Engineer: The target is a glutaredoxin-like protein, with this sequence: MSTNRRILTKKTENISNFINNYHSDVINEVEESITNNRVVVVGMAYNPHVSKVNKVLGEQGVQFKYLEYGSYFSMWSQRLSIKMFTGFPTYPQVFVDGTLIGGCDDTIKELNEGTLFNDLKKK

The starting binder is a nanobody: QVQLQESGGGLVQPGGSLRLSCAASGSLTSSTTVGWYRQAPGKQREPVAISDGRGKTEYAEPVKGRFTISRDNAQNKVYLQMNSLKPEDTAVYYCWLWDLDRLEESWGQGTQVTVSS

Here is the predicted structure of the unmutated complex.
């Protein structure tokens, strides 16, 4: 399902080029990871919500790749670029089979009430 | 829920030192992340130093080399050694704890640090 969020389209060429290249190496890494791994968590160090979702996924036996981009002290622009890419404004950002399912609360709800993780939990 | 109580704040001249302490009512373990935040008048609360339960530490750029976070798990204490203090370090300093086992966050009441001549 696509989103209908308004995105300003009229930009000068210089600004479009800047946006297209803004930490594109980080975006490439995220895209490669969600292509090559069934579950990906994108987060940052010392964030309680990131720590919580990683712990809960681990306790359920879900194998996942964790991508960490800095902390409260670093890599602000890289984390901003990821938000621009996904349109989701917070961390963690959790992906199942290439689909963004949300943050910590969304993931826990999916684990408890949904079906996306059913073949990913260990018996 | 873990209770946190800070102490050691006060008035100090530029270039001076203070050691902040934070007493925790519960156990500090390898699953406990601790830190110090500060809030200057008219500014947002910001992180200063964080220590995870495995000894990894990280510092805000303005305090690197001057401040040292440490913890004593046996005594349930967290410390912030602040050296070479500057007027811009003036703030209320808050102890912070994240307990991964209980999934609980705790904040202290804060202690005032004032650096002025």
């Amino acid at each position: 399902m696509s989103t209908n969020r308004r995105i300003l389209t009229k930009k000068t060429e210089n600004i479009s080029n800047f946006i297209n290249n803004y930490h594109s190496d980080v975006i490439n890494e995220v895209e490669e990871s969600i292509t090559n791994n069934r579950v990906v968590v994108v987060g940052m160090a010392y964030n309680p919500h990131v720590s919580k979702v990683n712990k809960v996924l681990g306790e359920q036996g879900v194998q996942f790749k964790y991508l960490e981009y800095g902390s409260y002290f670093s890599m602000w622009s890289q984390r901003l670029s990821i938000k621009m890419f996904t349109g989701f404004p917070t961390y963690p950002q959790v992906f199942v089979d290439g689909t963004l399912i949300g943050g910590c609360d969304d993931t826990i709800k999916e684990l408890n009430e949904g079906t996306l993780f059913n073949d990913l939990k260990k018996k | 829920q873990v209770q946190l109580q800070e102490s050691g704040g006060g008035l100090v001249q530029p270039g001076g030192s203070l050691r902040l302490s934070c007493a925790a009512s519960g156990s500090l373990t390898s699953s406990t992340t601790v830190g110090w935040y500060r809030q200057a008048p008219g500014k947002q609360r910001e992180p200063v130093a964080i220590s995870d339960g495995r000894g990894k530490t990280e510092y805000a750029e303005p305090v690197k080399g001057r401040f040292t976070i440490s913890r004593d798990n046996a005594q349930n204490k967290v410390y912030l050694q602040m050296n070479s203090l500057k007027p811009e370090d003036t703030a209320v300093y808050y102890c912070w704890l994240w307990d991964l086992d209980r999934l609980e966050e705790s904040w202290g009441q804060g202690t005032q640090v004032t650096v002025s001549s």

How does it sit?

Analyst: Numbering runs sequentially along each chain, without an antibody scheme. The binder's CDR2 residues Ile50 and Glu58, with framework Pro47 and Ala60, cover an aromatic patch formed by the target's loop residues Tyr46, Tyr72 and Phe73. In CDR3, Trp96, Trp98, Leu100 and Leu103 lie against the target's helical Pro48, Ser51, Lys52 and Lys55, and Asp101 forms a salt bridge with that last lysine. All structures and outcomes here are model predictions, plausible but untested.

Engineer: The binder's Glu58 rests on the target's Tyr46 and Phe73 and hydrogen-bonds to its Ser71. Does E58S improve binding, or is it a liability?

Analyst: It's a predicted liability, and the model cannot place this variant reliably. Serine may be too short to reach the target's Ser71 or cover the rings.

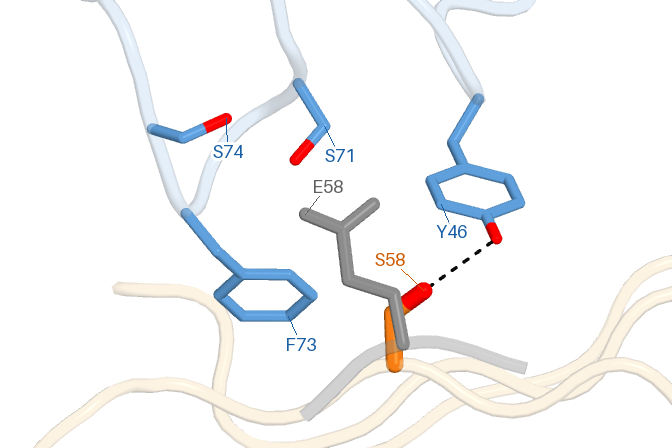
E58S beside the target's Tyr46, Ser71 and Phe73, with the old side chain gray, the new one orange and target residues blue. Throughout, dashed lines are the polar contacts of just the one model drawn; the discussion ignores those that don't recur across predictions.

Engineer: Would the binder bind better or worse if that glutamate changes by E58D?

Analyst: Far better, in the prediction, so this becomes the incumbent, the design to beat. Asp58 keeps the same contacts, while the binder's Trp98 trades packing on the target's Ser51 for a hydrogen bond to it. A shorter carboxylate may suit this setting, though the contacts hardly explain so large a gain.

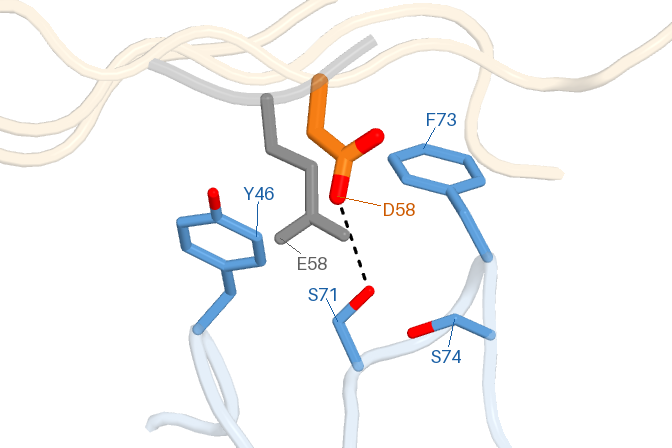
E58D with the target's Tyr46, Ser71 and Phe73.

Engineer: The binder's own Ser51, in CDR2, has no steady contact, while its Leu100 lies against the target's Ser51 and Lys55. Does S51N/L100Q weaken binding?

Analyst: Yes, it is predicted to. Asn51 finds no steady partner, and Gln100 exchanges the packing for a backbone hydrogen bond to the target's Lys55. The binder's Asp58 shifts its hydrogen bond from the target's Ser71 to Tyr46, and Trp98 reverts from bonding to packing. This variant cannot separate the two substitutions' effects.

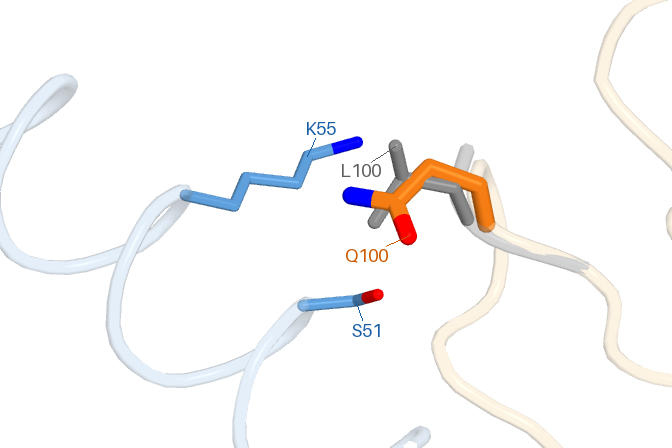
L100Q with the target's Ser51 and Lys55.

Engineer: The binder's Tyr59, in CDR2, only grazes the target's Phe73. Does Y59S weaken or strengthen the grip?

Analyst: Neither, the modelled grip is essentially unchanged, and the incumbent stays. Serine grazes the same ring, so the tyrosine probably adds little to the interface.

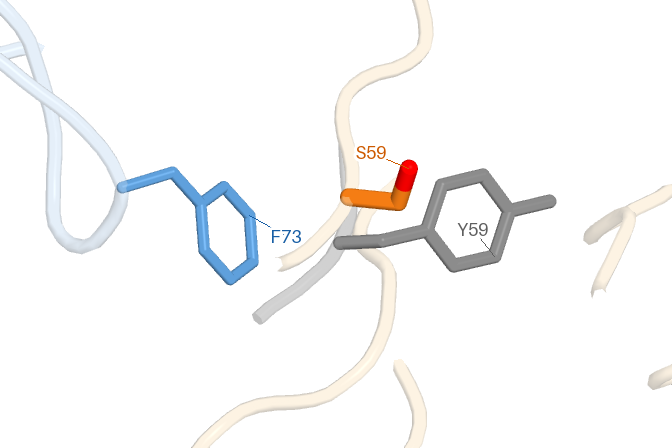
Y59S near the target's Phe73.

Engineer: Any binding benefit from L100Q alone, replacing the leucine that lies on the target's Ser51 and Lys55?

Analyst: None, it's a predicted liability. Glutamine only skims those residues, and the binder's Trp98 loses its hydrogen bond. A polar amide is probably a poorer partner than leucine for the hydrocarbon stem of a lysine.

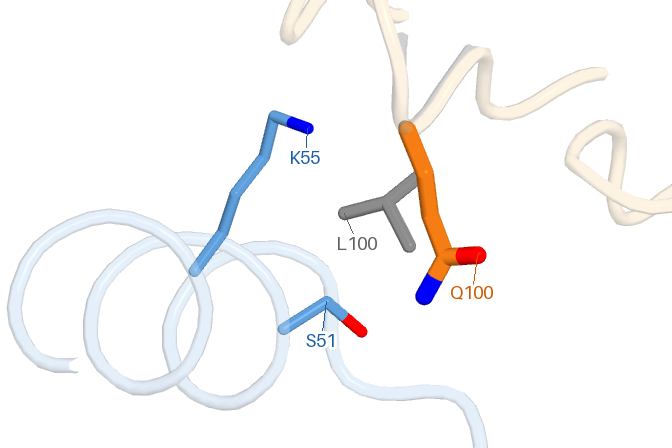
L100Q alone, with the target's Ser51 and Lys55.

Engineer: The binder's Leu103 leans on the target's Lys52. What's the likely effect of L103H?

Analyst: Likely a large loss in binding, with no dependable placement. A flat, polar imidazole may fit poorly along the lysine's stem.

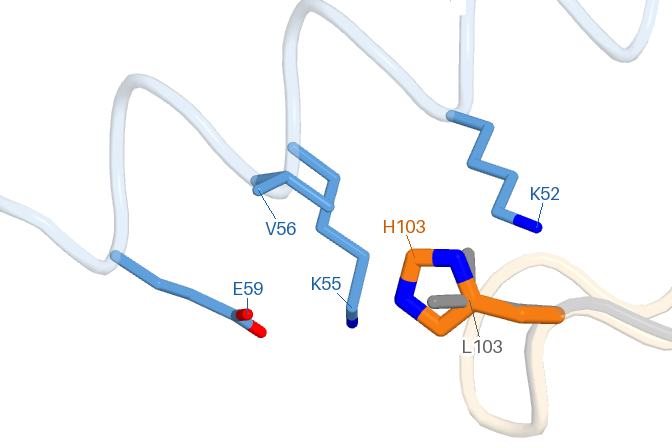
L103H laid onto the earlier design's pose, with the target's Lys52 and Lys55.

Engineer: In CDR2, the binder's Lys56 just brushes the target's Tyr46. Does K56D help binding or hurt it?

Analyst: It hurts badly, by the prediction. Aspartate makes the same faint contact, so the contacts don't explain it. Another negative charge near the binder's Asp52 and Asp58 might unsettle the loop.

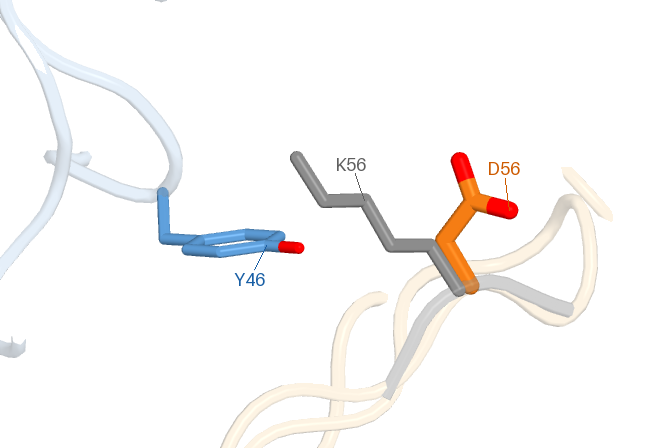
K56D near the target's Tyr46.

Engineer: The binder's Trp98 sits on the target's Pro48 and hydrogen-bonds to its Ser51. Better or worse binding after W98R?

Analyst: Far worse, apparently, as the model finds no convincing arrangement. Arginine can donate hydrogen bonds, but it lacks an aromatic face for the proline and would bring positive charge near the target's Lys52.

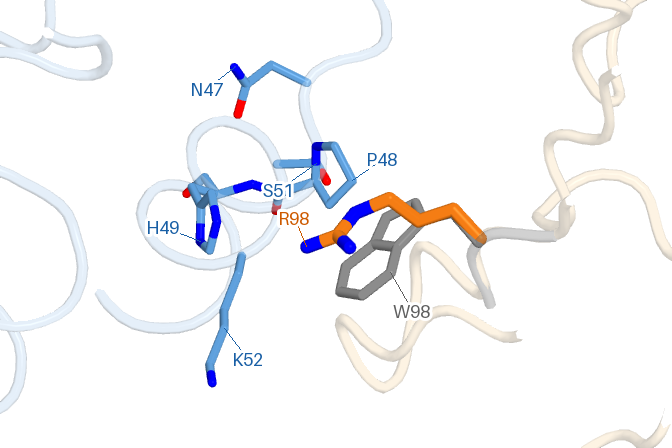
W98R laid onto the earlier design's pose, with the target's Pro48, Ser51 and Lys52.

Engineer: Does W98L, at the same tryptophan, weaken binding?

Analyst: Yes, sharply in the model, and the placement is again uncertain. Hydrophobicity alone seems insufficient. Both replacements give up the indole, which offers a broad ring and a hydrogen-bond donor together.

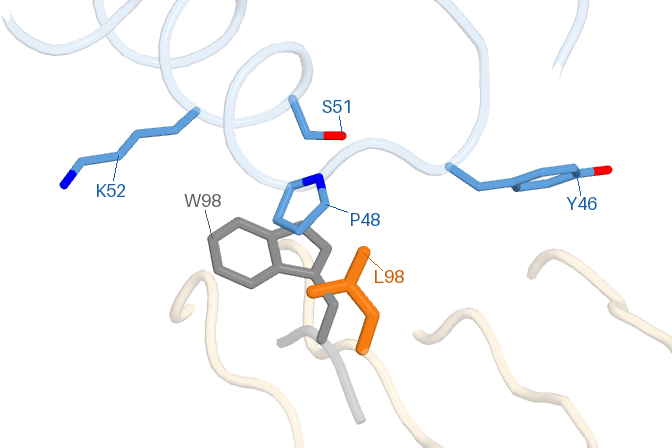
W98L with the target's Pro48, Ser51 and Lys52.

Engineer: Back to the binder's Leu103, against the target's Lys52. Does L103N loosen or tighten the grip?

Analyst: It is expected to loosen it greatly, leaving no trustworthy pose. Asparagine is close to leucine in shape, which suggests that nonpolar character matters here.

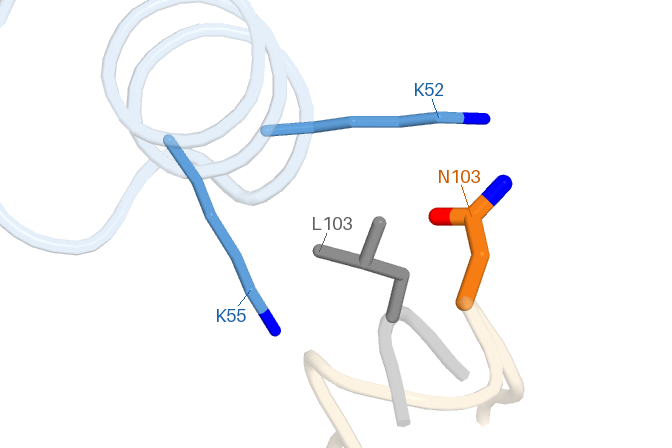
L103N with the target's Lys52 and Lys55.

Engineer: The binder's Glu105, in CDR3, makes glancing contact with the target's Pro48. Any benefit from E105D?

Analyst: None, it's a large predicted loss, and the model cannot settle on a pose. So faint a contact doesn't account for that. Perhaps the longer side chain supports CDR3's shape.

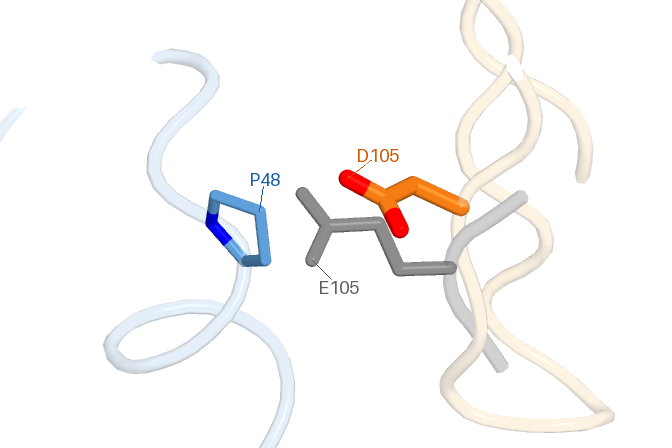
E105D near the target's Pro48.

Engineer: In CDR2, the binder's Asp52 skims the target's Tyr46, while Asp58 lies on Tyr46 and Phe73 and bonds to Ser71. What's the likely effect of D52I/D58N?

Analyst: Likely a large loss, with no reliable placement. Two carboxylates disappear together, which could disturb the loop or its hydrogen bonding, but neither substitution can be blamed alone.

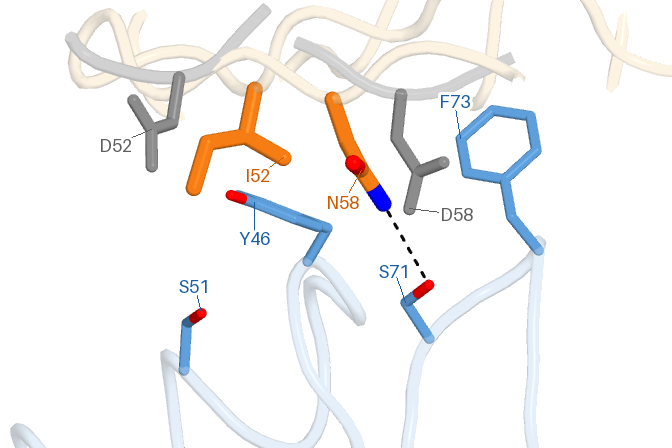
D52I/D58N with the target's Tyr46, Ser71 and Phe73.

Engineer: The binder's Ile50 touches the target's Tyr46, Tyr72 and Phe73. Is I50Y an improvement or a liability?

Analyst: A predicted improvement, and it joins E58D in the incumbent. Tyrosine meets the same rings, and its larger side chain probably fills the space between them more fully.

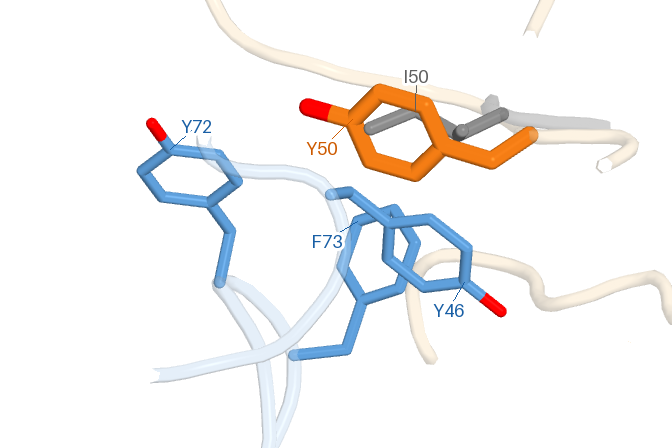
I50Y among the target's Tyr46, Tyr72 and Phe73.

Engineer: That tyrosine now covers the aromatic patch, while the binder's Thr33, in CDR1, hardly reaches the target's Tyr46. Better or worse binding after T33W/Y50M?

Analyst: Better, in the model, so both carry forward. Trp33 spreads over the target's Tyr46, Asn47 and Ser51, and Met50 retains the aromatic contacts. In CDR3, Trp98 shifts its packing from the target's Lys52 to Ser51, Leu103 picks up Lys55, and Leu100 largely lets go. Flexible methionine may make room for the bulky indole, but the credit belongs to the pair.

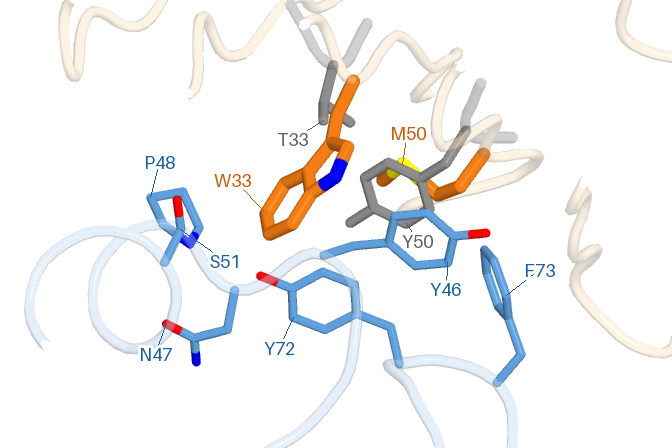
T33W/Y50M with the target's Tyr46, Asn47, Ser51, Tyr72 and Phe73.

Engineer: The binder's Leu100 now only brushes the target's Ser51 and Lys55. Does L100F weaken binding?

Analyst: Yes, predicted binding falls, even though phenylalanine settles against the target's Lys55. That added contact doesn't explain a loss. Given the glutamine result too, the site may prefer a compact aliphatic side chain.

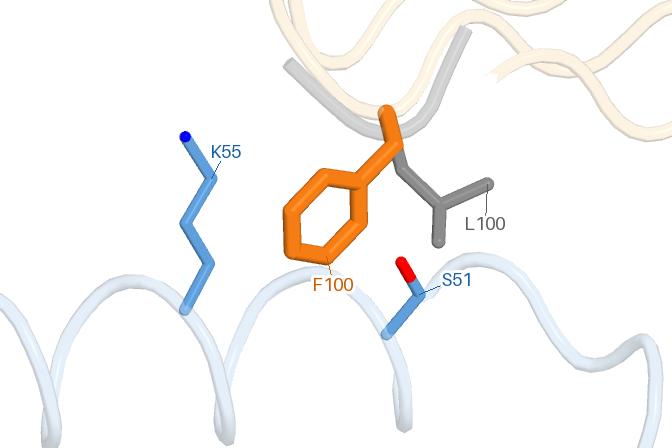
L100F with the target's Ser51 and Lys55.

Engineer: The binder's Asp58 still rests on the target's Tyr46 and Phe73 and bonds to its Ser71. Does the reversion D58E weaken or strengthen the grip?

Analyst: Neither, the computed grip is about the same, so the incumbent keeps aspartate. Glutamate makes the same contacts. Aspartate's earlier advantage seems to depend on its surroundings, which have since changed at binder positions 33 and 50.

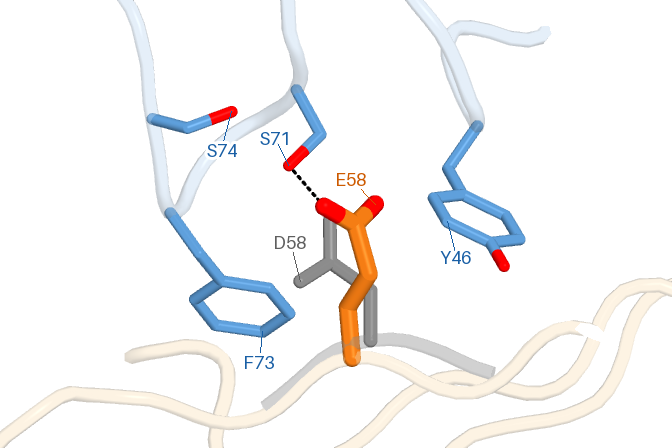
D58E with the target's Tyr46, Ser71 and Phe73.

Engineer: The binder's Leu103 now lies against both Lys52 and Lys55 of the target. Any benefit from L103D?

Analyst: None, it's a large predicted liability. Aspartate forms a salt bridge with the target's Lys55, but the packing on both lysines goes, and the binder's Trp98 loses its hold on the target's Ser51. An exposed ion pair probably cannot repay that, consistent with the histidine and asparagine results.

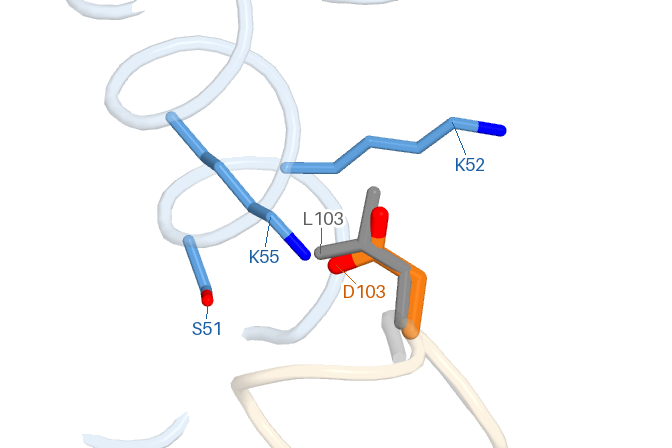
L103D with the target's Ser51, Lys52 and Lys55.

Engineer: Which design comes out best overall?

Analyst: The one carrying T33W/I50M/E58D, which has a confidently modelled interface and is predicted to bind far better than the start. Its sequence is: QVQLQESGGGLVQPGGSLRLSCAASGSLTSSTWVGWYRQAPGKQREPVAMSDGRGKTDYAEPVKGRFTISRDNAQNKVYLQMNSLKPEDTAVYYCWLWDLDRLEESWGQGTQVTVSS

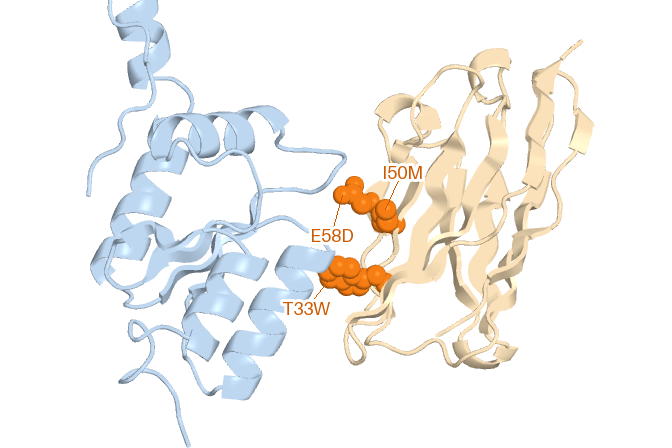
The final complex, with the target pale blue, the binder pale orange and side chains that differ from the start as orange spheres.

Engineer: What does this target want from a binder?

Analyst: The predictions favor broad coverage of its Tyr46, Tyr72 and Phe73. The binder supplies methionine at 50, paired with tryptophan at 33, while Pro47, Asp52 and Ala60 add packing. Position 58 favors a carboxylate that reaches the target's Ser71, with either length serving in the final setting.

On the helical side, the predictions favor the binder's Trp98 over the target's Pro48 and Ser51, alongside Trp96, whose position was never varied. They also favor leucine at binder position 103, against the target's Lys52 and Lys55, and at 100.

They argue against polar residues at 103, even one that makes a salt bridge, against glutamine or phenylalanine at 100, and against giving up the indole at 98. Faint contact is no guarantee of freedom either: the binder's Tyr59 tolerates serine, but aspartate in place of its Lys56 or Glu105 carries a heavy predicted cost.